The target is a putative HTH-containing protein from Microcoleaceae.

Target sequence: MIEEENNQEVRRTTLSRQLREKAGLTREQLAAIIGDIAVSTLARWENNGVEPSMTRQQWHNFCRAVGVNFEDLPMVLSEKVLVA

Starting nanobody, numbered sequentially along the chain: QVQLQESGGGSVQAGGSLTLSCAASGYTLEALAVGWFRQAPGKENEGVAAIHVFFGETTYADSVKGRFTISRDNAKDTVYLRMNSLKPEDTAIYYCASQALDESTGRSSLYWGQGTQVTVSS

Predicted starting complex, target first:
Amino acid sequence: MIEEENNQEVRRTTLSRQLREKAGLTREQLAAIIGDIAVSTLARWENNGVEPSMTRQQWHNFCRAVGVNFEDLPMVLSEKVLVA
Amino acid sequence: QVQLQESGGGSVQAGGSLTLSCAASGYTLEALAVGWFRQAPGKENEGVAAIHVFFGETTYADSVKGRFTISRDNAKDTVYLRMNSLKPEDTAIYYCASQALDESTGRSSLYWGQGTQVTVSS
């Protein structure tokens, strides 16, 4: 049986990071827009596989900043997706 | 299990065009992202293009930007790679890879096709 590799040969990024970068925002900028959140918290979402957890107001601010309606967000933002 | 089948490969002269297709068959999980990768003789596997199913966001290798376009037909679960202005350097076996998400667990798996040969002659 050949093991399927959860390998590093394909580049991957988290959905949360991709949303921020698509919006053209630094982590600092996004944290400021979300409000009452540390930049290090965003870094953990993006790099450490931590699923975002926010208040309703923070989610509202986040969604407006990244240009996605809340109901259209993926169910899991910490999942990494392949990129070219 | 997800099965991916590439098609559309072949031989073409430099400057020509080809369109590759990647069709999913068998039972399928919800795709999160689909990508095209290529391997030329003696070279490592190289990412070419990828598309996120949810956002429609696309990424490309620098070497193919402006020449290749990835797209998805939601109705047929098929992903395409339109390759224009082909160069001899594009000669490779092209593989489709699909990242499927199991929404009940939040985990994903990466599935590969068997590859299709693209040969570009000068």
């Amino acid at each position: 049986m050949i093991e399927e590799e959860n390998n590093q040969e394909v580049r991957r990024t988290t959905l949360s990071r991709q949303l921020r970068e698509k919006a053209g925002l630094t982590r600092e900028q996004l944290a400021a827009i979300i409000g009452d959140i540390a930049v290090s918290t965003l870094a953990r979402w993006e790099n450490n596989g931590v699923e975002p957890s926010m208040t309703r107001q923070q989610w509202h601010n986040f969604c407006r900043a990244v240009g996605v309606n809340f109901e259209d967000l993926p169910m899991v933002l910490s999942e990494k997706v392949l990129v070219a | 299990q997800v099965q991916l089948q590439e098609s559309g490969g072949g031989s073409v002269q430099a400057g020509g065009s080809l369109t590759l297709s990647c069709a999913a068959s068998g039972y399928t999980l919800e795709a999160l992202a689909v990508g095209w990768f290529r391997q030329a003789p003696g070279k490592e596997n190289e990412g070419v293009a990828a598309i996120h199913v949810f956002f429609g966001e696309t990424t490309y290798a620098d070497s193919v930007k402006g020449r290749f376009t990835i797209s998805r037909d939601n109705a047929k679960d098929t992903v395409y790679l339109r390759m224009n202005s082909l160069k001899p350097e594009d000669t490779a076996i092209y593989y489709c890879a699909s990242q499927a998400l199991d929404e009940s667990t939040g985990r994903s798996s990466l599935y590969w096709g068997q590859g299709t040969q693209v040969t570009v002659s000068s």

All structures and binding effects described here come from computation rather than measurement.

## Step 1: F55L

The edit replaces F55 in the binder's CDR2. Its original contacts are unknown, since the starting design cannot be placed reliably on the target. In summary, F55L is a predicted improvement and becomes the incumbent. L55 rests against target L15, L19 and D72. The two target leucines offer a nonpolar helical surface, which a branched aliphatic side chain may fit better than a flat ring.

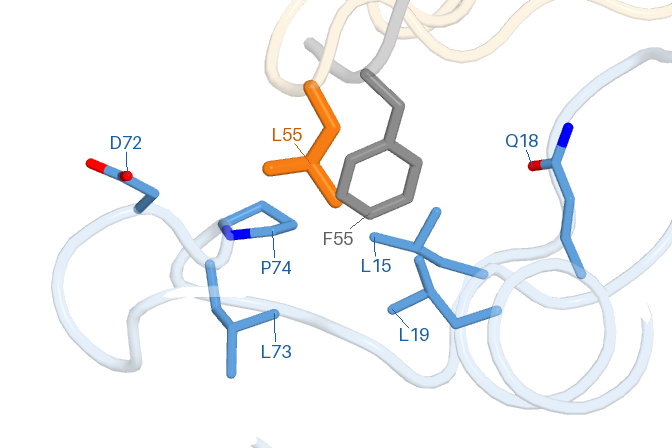
F55L beside target L15, L19 and D72, with the old side chain in gray, the new in orange and the target in blue. Only one of the repeated predictions is pictured each time, with dashes for its possible hydrogen bonds; some don't hold up in repeat predictions, and the text doesn't count them.

## Step 2: F54Y/R107Y

Binder F54, in CDR2, lies against target P74, while R107, in CDR3, only grazes target E79. The pair is predicted to destabilize the complex. Y54 still meets P74, but Y107 finds no lasting partner. Binder Y95 gains target I2, and binder L110 loses target R12. The added hydroxyl or the lost charge near E79 could be responsible.

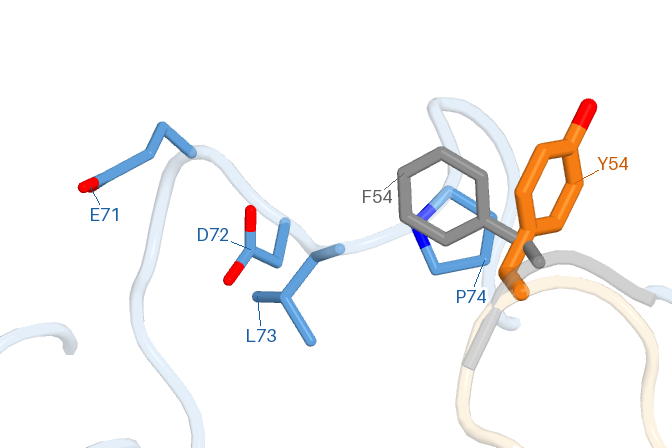
F54Y near target D72, L73 and P74.

## Step 3: L55F/S108N

Binder L55 covers target L15, L19 and D72, and S108, in CDR3, nestles against target E79, hydrogen bonding through both side chain and backbone. As a result of L55F/S108N, predicted affinity decreases. F55 keeps L19 but otherwise shifts to target V68, L73 and P74, and N108 loses the backbone bond and the packing. Binder F54 and L110 also release target P74 and R12. The ring may displace its neighbours, though either edit could contribute.

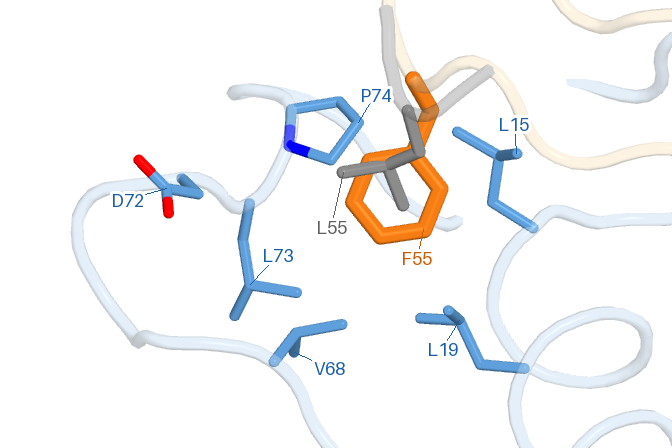
L55F among target L15, L19, V68, L73 and P74.

## Step 4: L32F

Binder L32, in CDR1, leans on target E79. L32F likely makes a poorer binder than the incumbent. The variant has no dependable binding geometry, so its contacts cannot be read. A rigid ring may be too bulky where leucine fits.

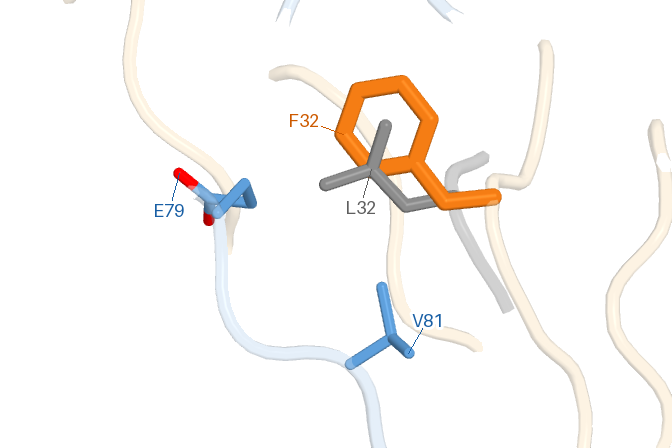
L32F beside target E79 and V81.

## Step 5: A33S

The methyl group of binder A33, also in CDR1, meets L82 on a target strand. Carrying A33S, the modelled complex appears far less stable than the incumbent, and its arrangement becomes uncertain. Serine is scarcely larger, so polarity is the likelier cause: a hydroxyl against leucine would give up water without gaining a partner.

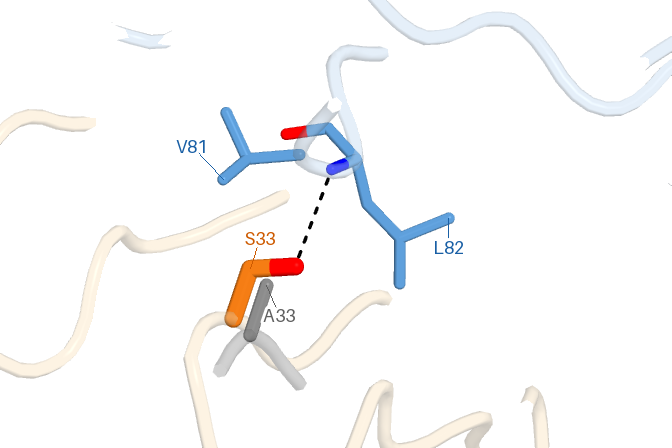
A33S beside target V81 and L82.

## Step 6: L110R

Binder L110, in CDR3, contacts target V10 and R12. In summary, L110R is a large predicted setback. No reliable placement emerges. Arginine presumably spoils the nonpolar contact with V10 while bringing a positive charge close to that of R12.

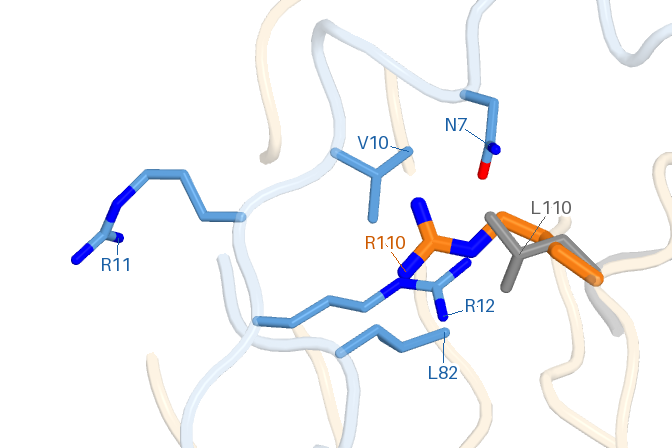
L110R overlaid on the earlier design's pose, near target V10 and R12.

## Step 7: Q99L

Binder Q99, in CDR3, hydrogen bonds to the backbone of target K80 and L82 and lies against V81 between them. Q99L is predicted to destabilize the complex severely, leaving the binding mode unresolved. Leucine can offer packing, but it lacks an amide to satisfy the backbone of this strand, which probably explains the loss.

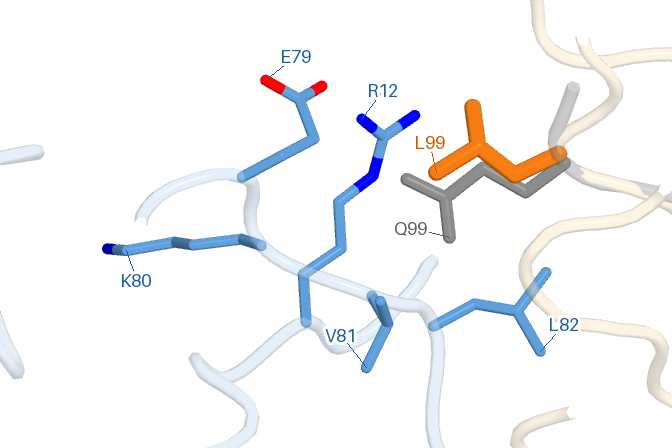
Q99L overlaid on the earlier design's pose, along target K80, V81 and L82.

## Step 8: L32H/L55H

Histidine replaces binder L32, which touches target E79, and binder L55, which touches target L15, L19 and D72. As a result, predicted affinity falls sharply. The variant cannot be positioned with confidence. A polar ring plausibly suits the target's leucines poorly, but the cost cannot be divided between the edits.

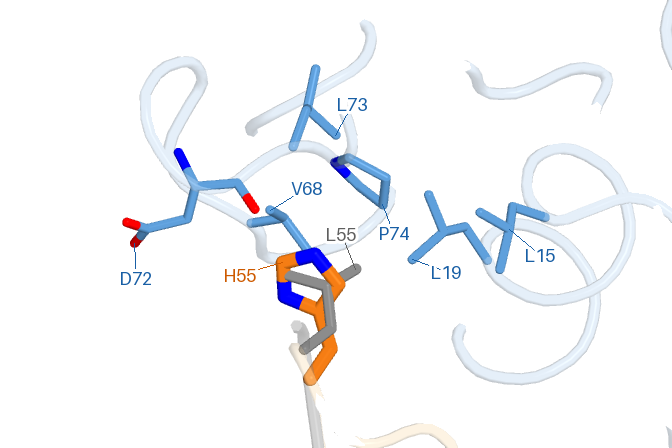
L55H near target L15, L19, D72 and P74.

## Step 9: L110H

Binder L110, the partner of target V10 and R12, now becomes histidine. L110H likely gives a much poorer binder than the incumbent, with no trustworthy pose. Histidine is mostly uncharged, so repulsion alone is unlikely to explain both results here. Their shared feature is the loss of an aliphatic side chain against V10.

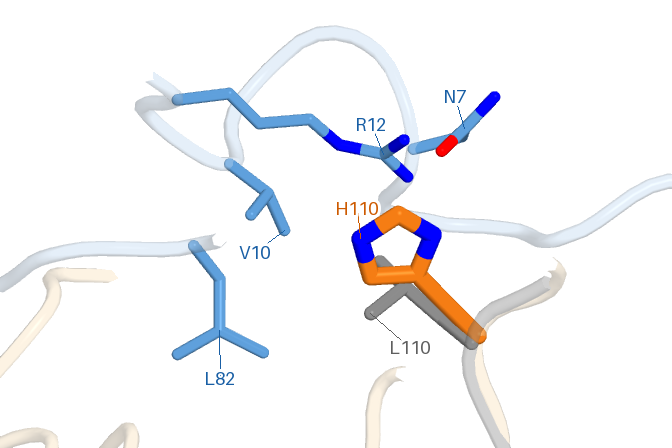
L110H overlaid on the earlier design's pose, near target V10 and R12.

## Step 10: H52F/Q99M

Binder H52, in CDR2, bridges target L15 and V81, while binder Q99 holds the backbone of target K80 and L82. Carrying H52F/Q99M, the modelled complex appears much less stable than the incumbent. Its geometry is undetermined. Methionine approximates glutamine's length but cannot reproduce its hydrogen bonds, and phenylalanine may add crowding.

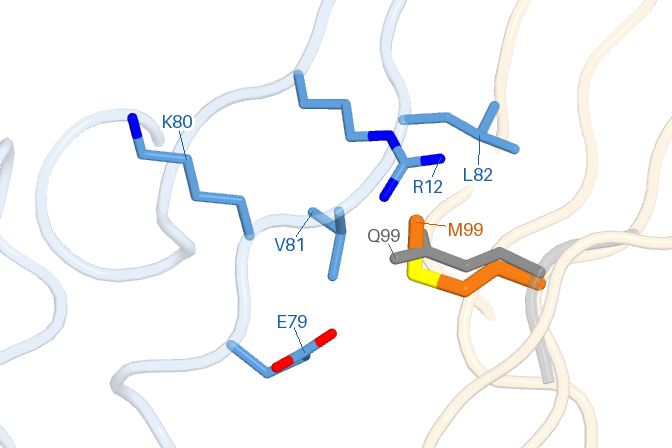
Q99M overlaid on the earlier design's pose, along target K80, V81 and L82.

## Step 11: Q99N/S108A

Both edits alter hydrogen-bonding residues of CDR3: Q99, which engages the backbone of target K80 and L82, and S108, which engages target E79. In summary, the pair is a major predicted setback, and no convincing pose remains. Asparagine keeps the amide but may be too short to reach, while alanine removes the hydroxyl. Either loss might suffice.

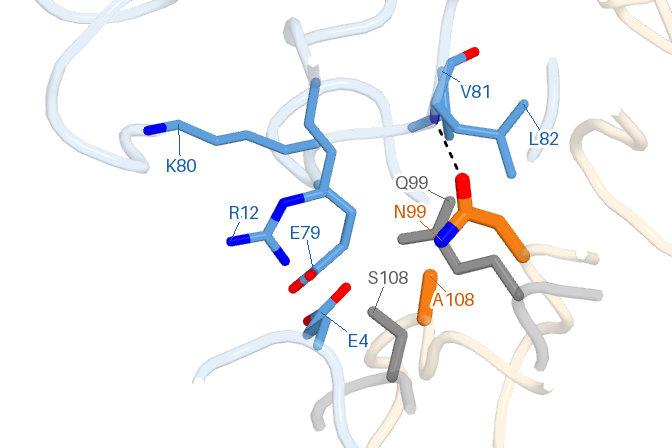
Q99N/S108A near target E79, K80, V81 and L82.

## Step 12: T59Q

Binder T59, in CDR2, rests on target V83 and hydrogen bonds to the backbone of A84. T59Q leaves the predicted stability of the complex essentially unchanged, and the incumbent stays. Q59 preserves both interactions, suggesting that polar side chains of different lengths can serve. Elsewhere, gains and losses may cancel: binder H52 bonds to the backbone of target L82, for example, while binder A50 releases L82 and V83.

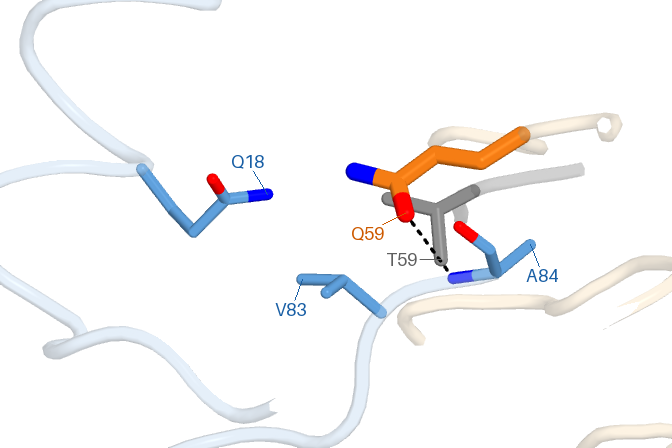
T59Q beside target Q18, V83 and A84.

## Step 13: L55S

Serine replaces binder L55 and its contacts with target L15, L19 and D72. As a result of L55S, predicted affinity decreases. S55 loses that packing and instead hydrogen bonds through its backbone to target K22, from which binder E57 loses its salt bridge. Binder F54 picks up target L19 and V68, and binder H52 reaches target Q18, but this apparently fails to replace leucine's nonpolar coverage.

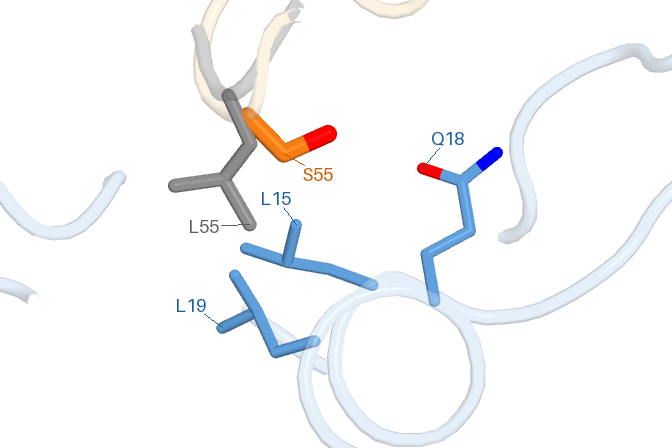
L55S near target L15, Q18 and L19, with the old binder overlaid on the new pose.

## Step 14: A33W

Binder A33, against target L82, is exchanged for the largest side chain. A33W likely yields a far poorer binder than the incumbent. No credible placement is found, probably because the indole does not fit. Together with A33S, this suggests a site that is both tight and nonpolar.

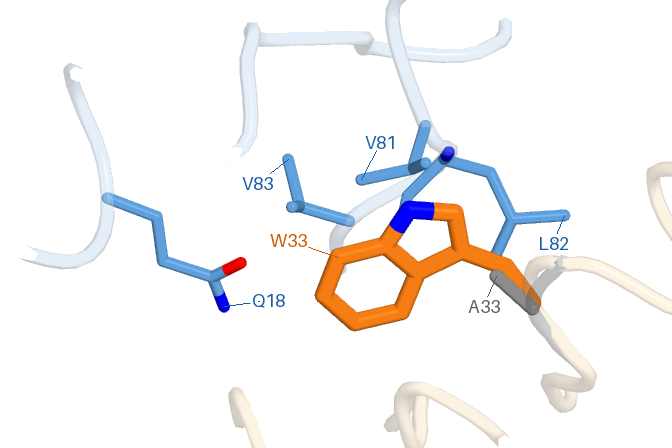
A33W overlaid on the earlier design's pose, near target V81, L82 and V83.

## Step 15: F54P/E57I

In CDR2, binder F54 touches target P74, and binder E57 lies against target L19 and K22, forming a salt bridge with the lysine. Carrying F54P/E57I, the modelled complex appears more stable, and this design becomes the incumbent. P54 merely brushes target D72, and I57 keeps L19 without the salt bridge, so the contacts alone do not explain the gain. Proline may stiffen the loop, or isoleucine may suit L19 better than a carboxylate does.

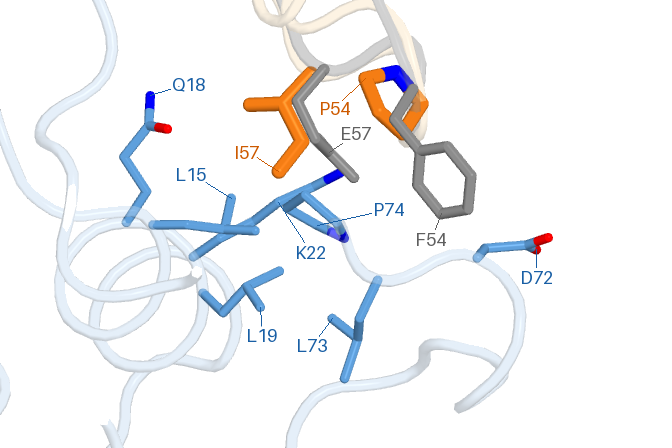
F54P/E57I near target L19, K22, D72 and P74.

## Step 16: E30R/H52N

Binder E30, in CDR1, has no persistent target contact, while binder H52 touches target L15 and V81. In summary, E30R/H52N is a predicted improvement and is carried forward. R30 likewise stays clear of the target, whereas N52 keeps both contacts and adds a hydrogen bond to target Q18.

The surrounding interface also shifts. Binder P54 settles onto target L15 and P74, and binder L55 trades D72 for P74, while binder L32 loses target V81 and binder S108 loses its backbone bond to E79. The new hydrogen bond and CDR2 packing are a plausible explanation, but a longer-range effect of the charge reversal cannot be excluded.

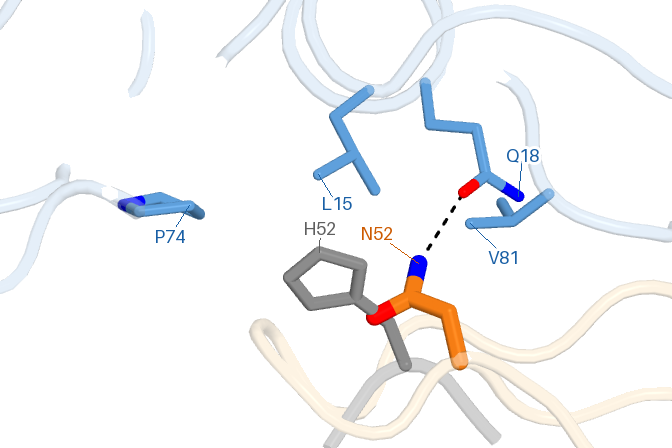
H52N among target L15, Q18, P74 and V81.

## Step 17: T59L/Q99V

Binder T59 touches target V83 and bonds to the backbone of A84, and binder Q99 bonds to the backbone of target K80 and L82. T59L/Q99V is predicted to destabilize the complex greatly, and the incumbent is retained. The variant has no well-defined pose. Neither new side chain can hydrogen bond, so the target's C-terminal backbone probably goes unsatisfied, although the edits' shares are unknown.

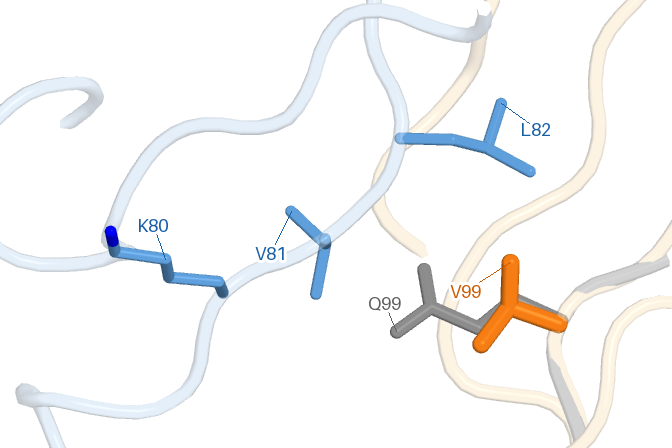
Q99V overlaid on the earlier design's pose, along target K80, V81 and L82.

## What the target favors

The best design is that of step 16, carrying E30R/H52N/F54P/L55 from the accumulated edits, that is, F55L, then F54P/E57I, then E30R/H52N. It is predicted to bind far better than the start, with moderate confidence in its interface.

Final sequence: QVQLQESGGGSVQAGGSLTLSCAASGYTLRALAVGWFRQAPGKENEGVAAINVPLGITTYADSVKGRFTISRDNAKDTVYLRMNSLKPEDTAIYYCASQALDESTGRSSLYWGQGTQVTVSS

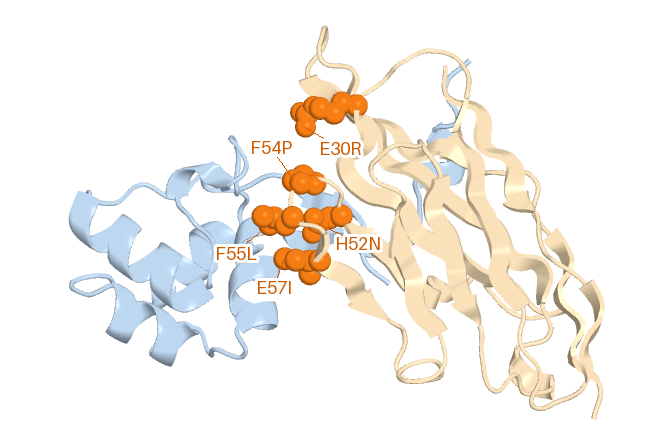
The final complex, with the target in pale blue, the binder in pale orange and side chains differing from the start as orange spheres.

The predictions favor a binder that matches the target's C-terminal segment, from E79 to A84. Its backbone calls for hydrogen-bonding partners: glutamine at binder position 99, and threonine or glutamine at 59. Its side chains are met by binder L32, A33, A50 and framework F37. Nearby, target V10 is covered by binder L110 together with framework F37 and W112.

On the helical surface formed by target L15, Q18, L19 and K22, and at neighbouring P74, the predictions favor a compact, largely aliphatic CDR2. Leucine at binder position 55 has the most direct support. N52, which bonds to Q18, and P54 and I57 are supported only as members of paired edits, and the salt bridge to K22 appears dispensable.

The predictions disfavor a ring at binder position 32, polarity or bulk at 33, serine or phenylalanine at 55, and arginine or histidine at 110. Every design that replaces Q99 fares far worse, even when the new residue is similar in length or chemistry.